Mutating a nanobody against a Fibrobacter DUF4325 protein

The target was the DUF4325 domain-containing protein from Fibrobacter sp. UWOV1.

Target sequence: MVTIMSEEILNVKKLVGGESAFAPDYAEQIYSKAEDSIRNKKKITIDFSEINVCPTAFLNIAIGRLFANFSLEQIKEFVILKIPENQTSKFNLVVSVAKEKFKGEH

Starting nanobody, numbered sequentially: EVQLVESGGGLVQAGGSLRLSCAASGSIYNRIESRWYRQAPGKQRELVASITLDGTTNYVDSVKGRFTISRDNAENTLYLQMNSLKPEDTAVYYCWDRPNVFSDDGYWGQGTQVTVSS

Co-folded model of the target and the binder:
Amino acid sequence: MVTIMSEEILNVKKLVGGESAFAPDYAEQIYSKAEDSIRNKKKITIDFSEINVCPTAFLNIAIGRLFANFSLEQIKEFVILKIPENQTSKFNLVVSVAKEKFKGEH
Amino acid sequence: EVQLVESGGGLVQAGGSLRLSCAASGSIYNRIESRWYRQAPGKQRELVASITLDGTTNYVDSVKGRFTISRDNAENTLYLQMNSLKPEDTAVYYCWDRPNVFSDDGYWGQGTQVTVSS
């Protein structure tokens, strides 16, 4: 039974142990948590707000790949990103590219 | 659902100042970009100012140096400080906000009237 009012927060700084998110294994863990949340119809907040360095390769694995397996409406409903203020353009780009790359698969 | 409500409009003499506010209600995350638009009678709605999450601002030339867009993230409120107002600034002012990186659409406010008399 899903807990009512249950919200999961994934703090990326805590996950990676610092302000730099590089390692693909952590990106895979973020993706897996988001995938599980969507499939279980539970909301997850993925908090990048304290991350200073986050390459597009990391974001493609962690976030962009969601568009390969889920519709935009599914992602929008269950995944909430807290974006670092100084990296808005990078997150916008990763999402835009992923939407275009995987259009027609849903 | 997000709702945007503008306030601070009114009647002001040329050369005066007004501060518009746009309060957001509901859950707002990922405030990616916020904008002020205006629409004078019989004219197309035009972009006045924009601010991105990182604080980068842009202004239409006609308001540069007179208007300042700002945002209070803690109170979830967008502002437009309008100084040295001219009769040509008379319009309904609308706020617009894109709160979600996954969505291409933003939310519109209902507008607030600004009237600048000579």
């Amino acid at each position: 039974m899903v807990t009512i009012m249950s919200e999961e927060i994934l703090n990326v700084k805590k996950l990676v142990g610092g302000e730099s998110a590089f390692a693909p294994d952590y990106a895979e863990q973020i993706y897996s948590k988001a995938e599980d949340s969507i499939r279980n119809k539970k909301k997850i907040t993925i908090d990048f707000s304290e991350i200073n360095v986050c390459p597009t390769a990391f974001l493609n694995i962690a976030i962009g790949r969601l568009f390969a397996n889920f519709s935009l409406e599914q992602i929008k409903e269950f995944v909430i990103l807290k974006i670092p203020e100084n990296q808005t353009s990078k997150f916008n780009l990763v999402v835009s590219v992923a939407k275009e790359k995987f259009k027609g698969e849903h | 659902e997000v709702q945007l409500v503008e306030s601070g409009g009114g009647l002001v003499q040329a050369g005066g100042s007004l501060r518009l506010s746009c309060a957001a209600s509901g859950s707002i995350y990922n405030r990616i970009e916020s904008r002020w638009y205006r629409q004078a009678p019989g004219k197309q709605r035009e972009l006045v100012a924009s601010i991105t999450l990182d604080g980068t601002t842009n202004y239409v030339d006609s308001v540069k140096g007179r208007f300042t867009i700002s945002r209070d993230n803690a109170e979830n409120t967008l502002y437009l400080q309008m100084n040295s107002l001219k009769p040509e600034d008379t319009a309904v002012y609308y706020c617009w906000d894109r709160p979600n990186v996954f969505s291409d659409d933003g939310y519109w406010g209902q507008g607030t009237q600004v009237t600048v008399s000579s």

All structures and outcomes here came from model predictions, not from experiments.

1. Mutating the binder's tyrosine 29 to histidine, asparagine 30 to threonine, arginine 98 to glutamine and valine 101 to isoleucine gave a design that came out behind the start in the prediction. Originally, Tyr29 rested on target Ile80, Asn30 grazed target residues 81 to 83, Arg98 hydrogen-bonded to target Asn92, and Val101 sat against target Ile83, Phe91, Asn92 and Val95. The variant could not be placed reliably, so which contacts suffered was unclear.

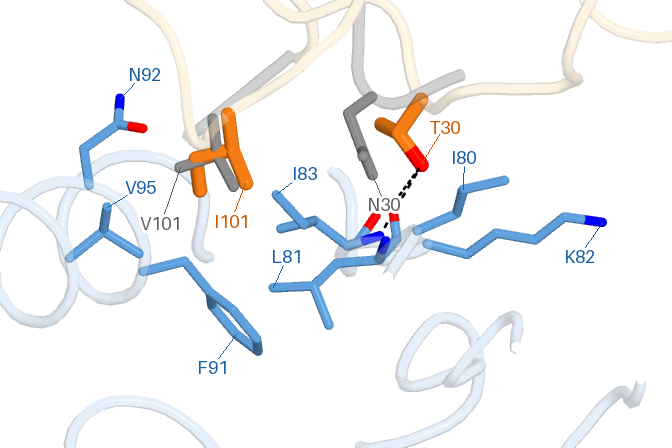
Binder valine 101 to isoleucine and asparagine 30 to threonine near target Leu81, Ile83 and Phe91, with old side chains gray, new ones orange and target residues blue. Only one of the repeated predictions is pictured each time, with dashes for its possible hydrogen bonds; a bond that most other predictions lack is treated as absent in the text.

2. Tyrosine 29 to methionine with aspartate 54 to glycine underperformed the running best, still the starting nanobody, in silico. No dependable pose emerged. Methionine removed the ring lying on target Ile80, and glycine may have loosened CDR2, where Asp54 had shared a backbone hydrogen bond with target Glu85.

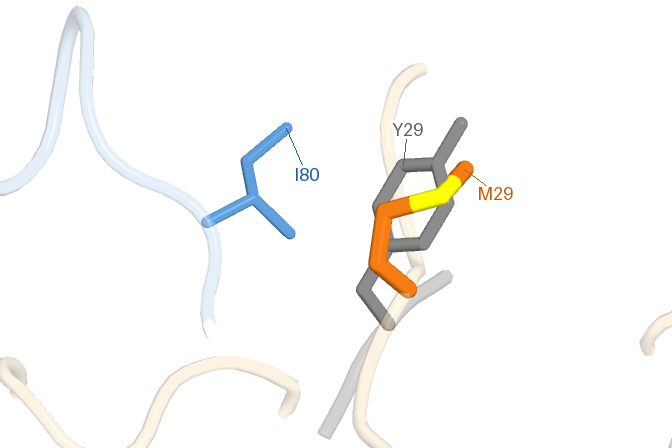
Binder tyrosine 29 to methionine beside target Ile80.

3. Isoleucine 32 to phenylalanine, aspartate 54 to proline, phenylalanine 102 to serine and aspartate 104 to lysine were together computed to be highly unfavorable. Binder Phe102 had filled a largely hydrophobic target pocket formed by Ile63, Phe67, Ile75, Lys76, Val79, Leu81 and Val95, while binder Asp104 made a salt bridge with target Lys99. The new pose was uncertain, but serine probably left the pocket empty, and lysine would repel Lys99.

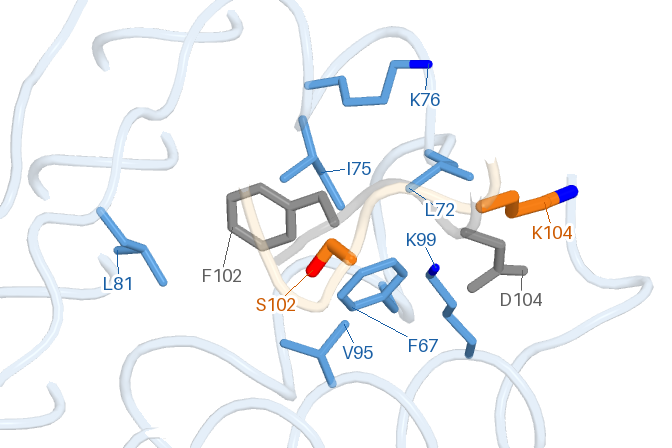
Binder phenylalanine 102 to serine and aspartate 104 to lysine, overlaid on the earlier pose, near target Phe67, Leu81 and Lys99.

4. With leucine 53 to phenylalanine, aspartate 54 to tyrosine, phenylalanine 102 to methionine and serine 103 to arginine, the binder was far inferior by the score. Leu53 had touched target Ile83, Glu85 and Thr88, and Ser103 lay at the edge of target Lys76 and Lys99. No clear pose resulted, though a positive arginine near those lysines and a flexible methionine in the pocket were both plausible liabilities.

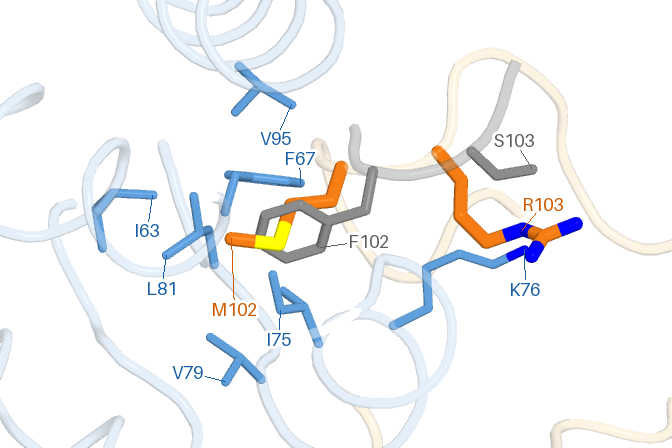
Binder phenylalanine 102 to methionine and serine 103 to arginine near target Ile63, Phe67 and Lys76.

5. Asparagine 30 to arginine, aspartate 54 to leucine, arginine 98 to tyrosine and asparagine 100 to glutamate came out far behind in the prediction. The binder could no longer be positioned with confidence. Replacing Arg98, the hydrogen-bond partner of target Asn92, may have hurt, as may bringing a long, positive Arg30 toward target Lys82.

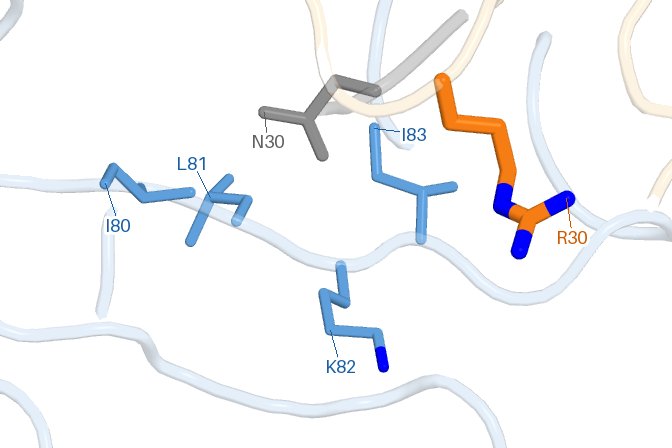
Binder asparagine 30 to arginine, overlaid on the earlier pose, beside target Ile80 through Ile83.

6. The combination of isoleucine 32 to threonine, leucine 53 to tyrosine, phenylalanine 102 to leucine and aspartate 104 to glutamate was expected to reduce affinity. It kept a hydrophobic residue for the target's pocket and an acid for target Lys99, yet yielded no trustworthy pose. Side-chain shape may have mattered there, or the other two mutations may have disturbed the fit near target Thr88.

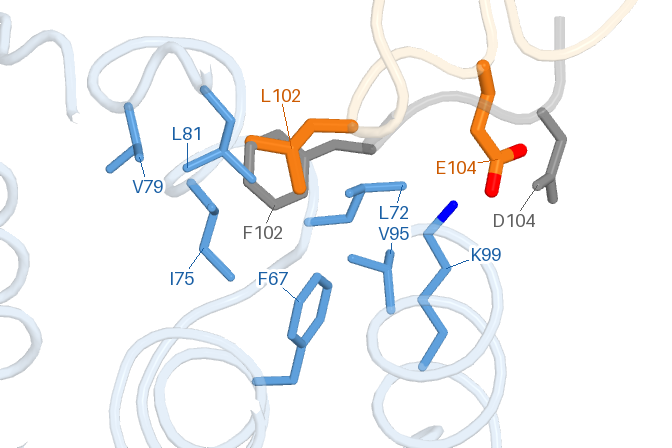
Binder phenylalanine 102 to leucine and aspartate 104 to glutamate near target Phe67, Val95 and Lys99.

7. Arginine 98 to proline plus aspartate 104 to leucine was computed to be unfavorable. The binding geometry was unresolved, but neither new side chain could reproduce the old polar links, a hydrogen bond to target Asn92 and a salt bridge to target Lys99. Proline might also have distorted CDR3.

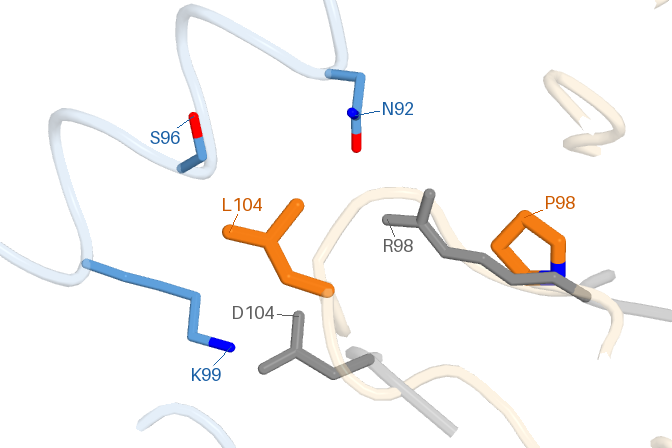
Binder aspartate 104 to leucine and arginine 98 to proline near target Asn92, Ser96 and Lys99.

8. Asparagine 100 to histidine came out about level with the running best and was not kept. Binder Asn100 had only brushed target Lys76, and histidine found no lasting partner. The backbone hydrogen bond from binder Phe102 to target Lys99 also disappeared, apparently at little cost.

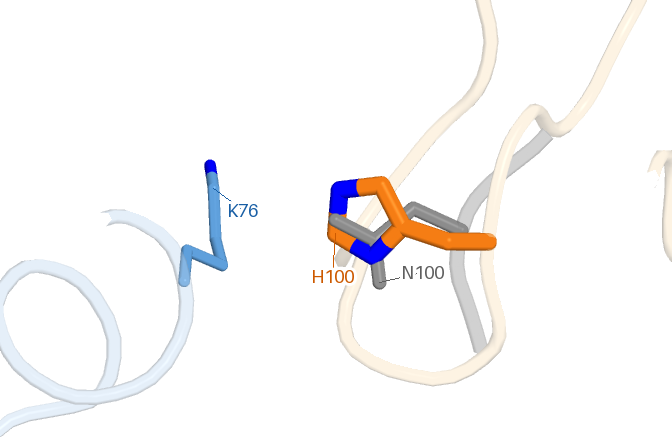
Binder asparagine 100 to histidine beside target Lys76.

9. Changing tyrosine 29 to threonine, asparagine 30 to lysine, isoleucine 32 to arginine and phenylalanine 102 to alanine made the binder underperform badly in silico. It had no well-defined pose. Alanine's methyl group could hardly fill the target's pocket, although the three CDR1 mutations may have shared the blame.

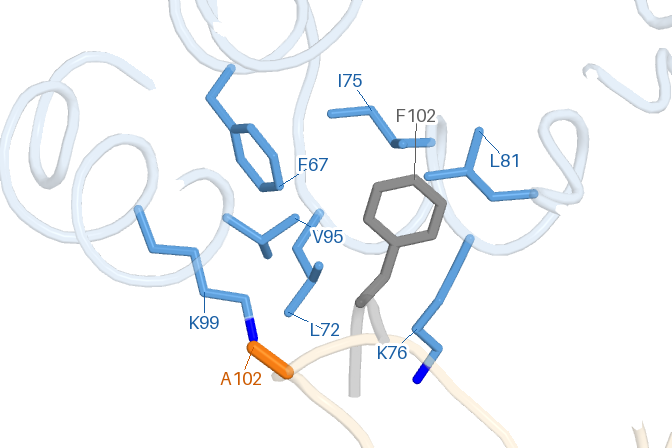
Binder phenylalanine 102 to alanine, overlaid on the earlier pose, among target Phe67, Ile75 and Leu81.

10. Asparagine 30 to tyrosine, arginine 98 to asparagine, serine 103 to phenylalanine and aspartate 104 to serine left the binder inferior by the score. Its placement was doubtful. Serine lacked the charge to pair with target Lys99, and the shorter Asn98 perhaps failed to reach target Asn92.

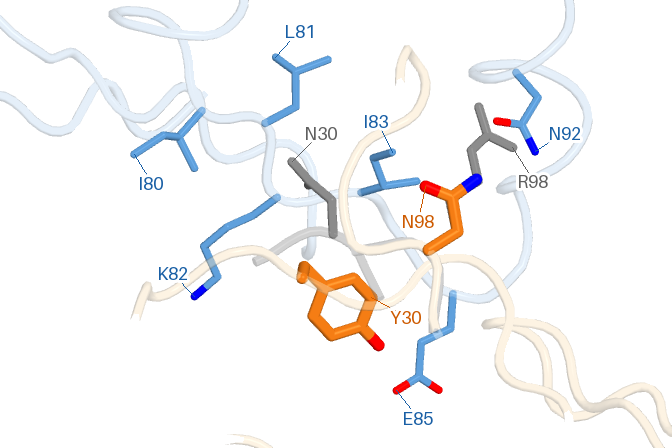
Binder asparagine 30 to tyrosine and arginine 98 to asparagine, overlaid on the earlier pose, near target Lys82, Ile83 and Asn92.

11. Leucine 53 to alanine with serine 103 to aspartate came out ahead in the prediction and became the running best. Where serine had only skimmed target Lys76, Asp103 lay against it and formed a salt bridge. Ala53 kept target Thr88 but gave up Ile83 and Glu85, and binder Val101 lost target Phe91. The new charge pair was a plausible source of the gain, but neither mutation was tested alone.

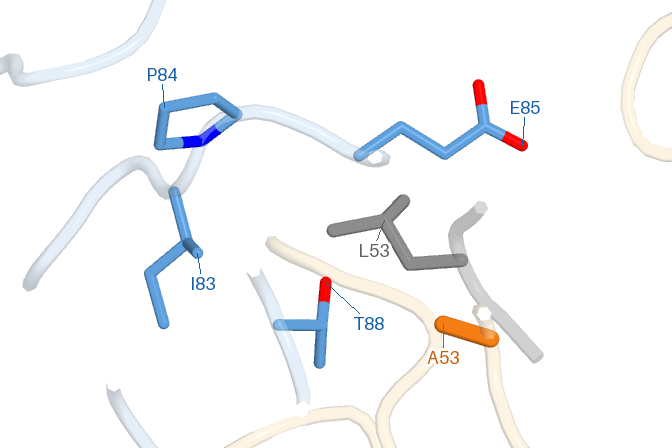
Binder leucine 53 to alanine near target Ile83, Glu85 and Thr88.

12. Alanine 53 to glycine, aspartate 54 to glutamate, valine 101 to threonine and phenylalanine 102 to asparagine were expected to reduce affinity sharply. No convincing pose was found. Binder Val101 and Phe102 had both covered target Leu81 and Val95, a greasy surface that probably suited their polar replacements poorly.

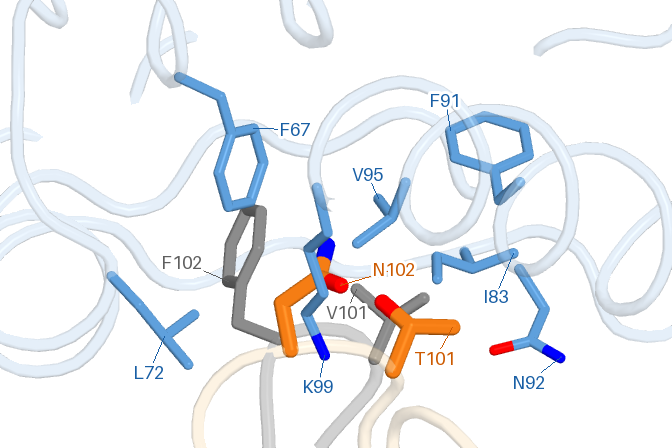
Binder phenylalanine 102 to asparagine and valine 101 to threonine, overlaid on the earlier pose, near target Phe67, Ile83 and Val95.

13. A binder carrying tyrosine 29 to methionine, alanine 53 to leucine, phenylalanine 102 to valine and aspartate 103 to tryptophan fell far behind in the prediction. Its pose was unreliable, but tryptophan could not keep the salt bridge to target Lys76, and valine was likely too short for the pocket.

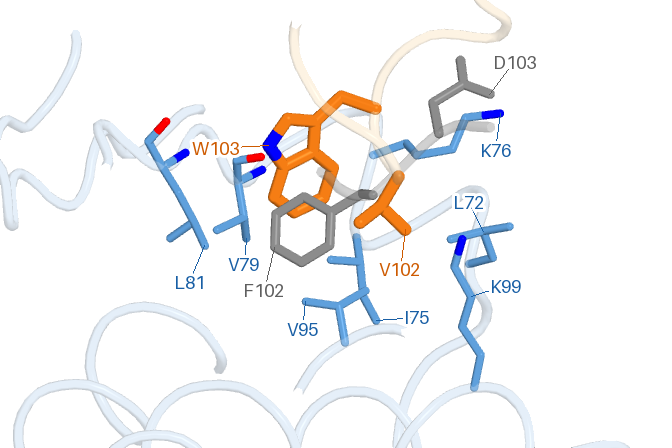
Binder phenylalanine 102 to valine and aspartate 103 to tryptophan, overlaid on the earlier pose, near target Ile75, Lys76 and Leu81.

14. Phenylalanine 102 to alanine was computed to be highly unfavorable. Removing this one ring was enough to leave the binder without a credible pose. That was the cleanest evidence that filling the target's pocket anchored the modelled complex.

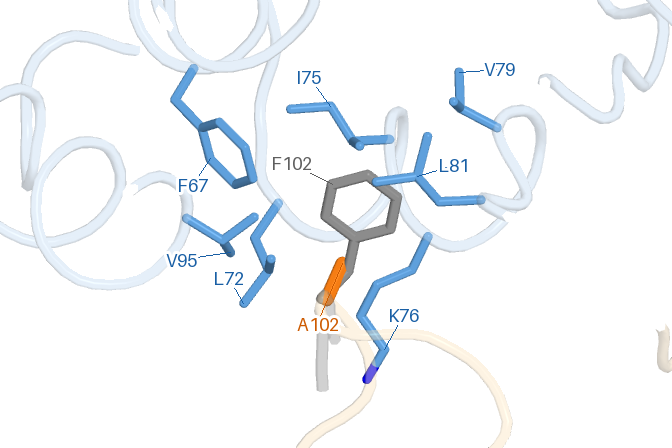
Binder phenylalanine 102 to alanine among target Phe67, Ile75, Val79, Leu81 and Val95.

15. Arginine 98 to tyrosine, valine 101 to leucine, phenylalanine 102 to tyrosine and aspartate 104 to asparagine underperformed in silico. The contacts could not be established. Binder Tyr102 kept a ring but would have brought a hydroxyl into nonpolar surroundings, and neutral Asn104 could not form a salt bridge with target Lys99.

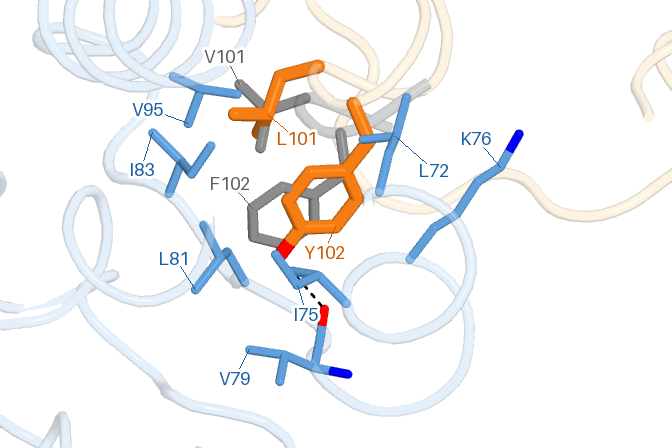
Binder phenylalanine 102 to tyrosine and valine 101 to leucine near target Ile75, Leu81 and Ile83.

16. Aspartate 54 to glutamate was expected to enhance affinity and joined the running best. In the preceding best, Asp54 made only glancing contact with target Ser89. Glu54 lay against target Asn86 and Ser89, hydrogen-bonding to the backbones of Thr88 and Ser89 and to the Ser89 side chain. One extra methylene apparently brought the carboxylate within reach, which suggested that the other mutations drove the loss in trial 12.

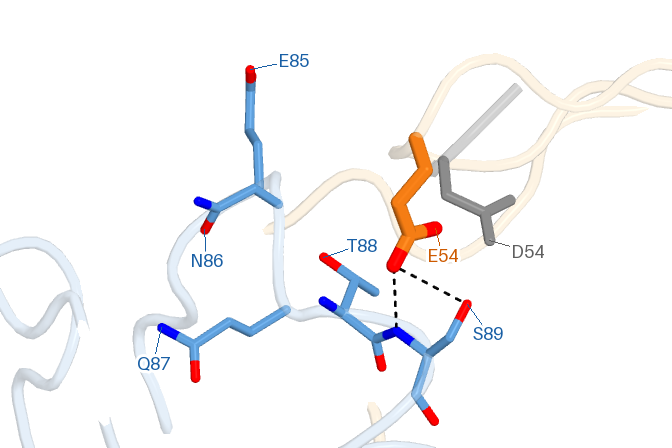
Binder aspartate 54 to glutamate beside target Asn86, Thr88 and Ser89.

17. Tyrosine 29 to serine with isoleucine 32 to leucine was far inferior by the score. Ser29 traded the contact with target Ile80 for a hydrogen bond to the target's Leu81 backbone, and Leu32 kept target Thr88 but lost Asn92. Binder Glu54 also lost target Asn86 and its bond to the Thr88 backbone, while binder Asp103 no longer nestled against target Lys76. The CDR1 mutations thus seemed to unsettle both other loops.

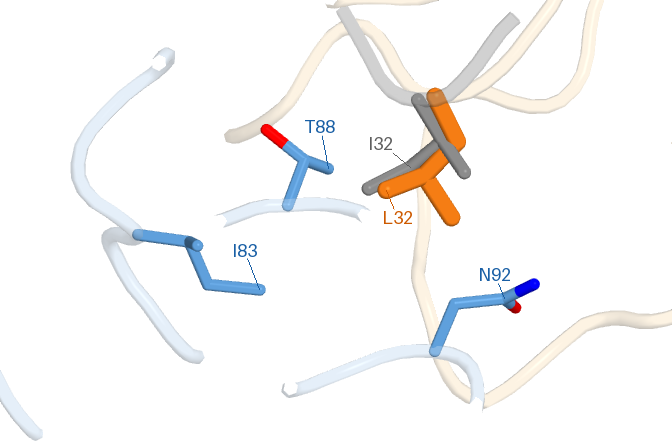
Binder isoleucine 32 to leucine near target Ile83, Thr88 and Asn92.

18. Arginine 98 to tryptophan, proline 99 to valine, asparagine 100 to histidine and valine 101 to isoleucine outperformed the running best in silico and were kept. Trp98 leaned on target Asn92 instead of hydrogen-bonding to it, and removed a positive charge close to target Lys99. Val99, like the proline, made no consistent contact. His100, unengaged in trial 8, now touched target Lys76 and Ile80 and hydrogen-bonded to the Lys76 backbone. Ile101 exchanged target Asn92 for Phe91 while keeping Leu81, Ile83 and Val95. Removing proline may have let the loop resettle, but no single mutation could be credited.

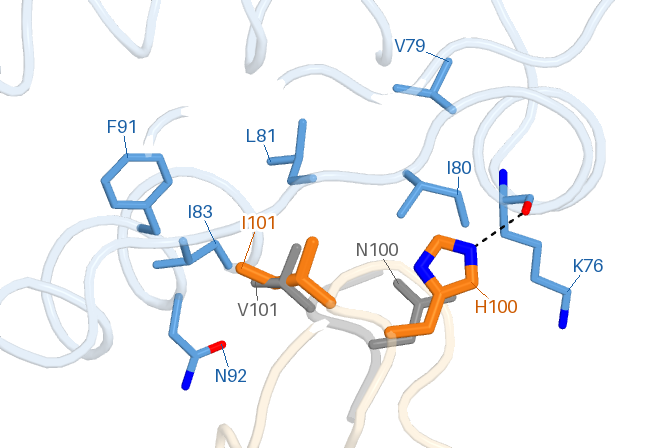
Binder valine 101 to isoleucine and asparagine 100 to histidine near target Lys76, Ile80 and Phe91.

The overall best design combined the mutations from trials 11, 16 and 18. It came out far ahead of the start in the prediction, with moderate confidence in its interface.

Final sequence: EVQLVESGGGLVQAGGSLRLSCAASGSIYNRIESRWYRQAPGKQRELVASITAEGTTNYVDSVKGRFTISRDNAENTLYLQMNSLKPEDTAVYYCWDWVHIFDDDGYWGQGTQVTVSS

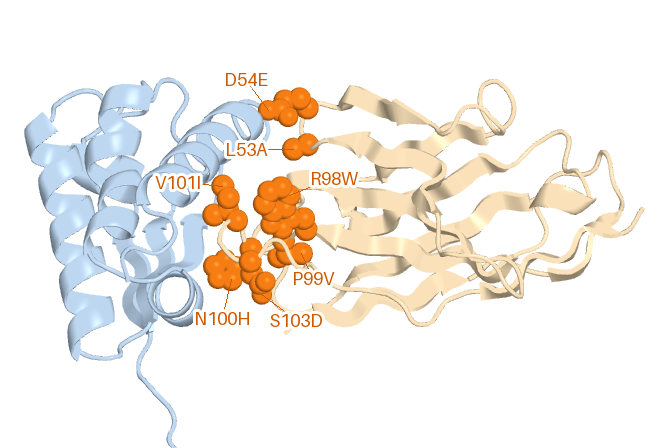
The whole final complex, with the target pale blue, the binder pale orange and side chains that differ from the start as orange spheres.

Above all, the predictions favored phenylalanine at binder position 102 in the target's hydrophobic pocket, beside a branched nonpolar residue at 101. They favored aspartates at 103 and 104 facing target Lys76 and Lys99, and glutamate at 54, long enough to reach target Thr88 and Ser89. Binder Ala53, Trp98, Val99 and His100 were favored only as parts of combinations. In CDR1, the best design retained Tyr29 on target Ile80, Ile32 on target Thr88, and Asn30 hydrogen-bonded to the target backbone at Leu81 and Ile83.

The clearest thing to avoid was replacing Phe102: every variant that did so fell behind in the prediction, though only alanine was tested alone. On weaker evidence from combined mutations, the predictions also disfavored replacing binder Tyr29, Ile32 or Asp104, making position 101 polar, or placing positive charge near the target's lysines.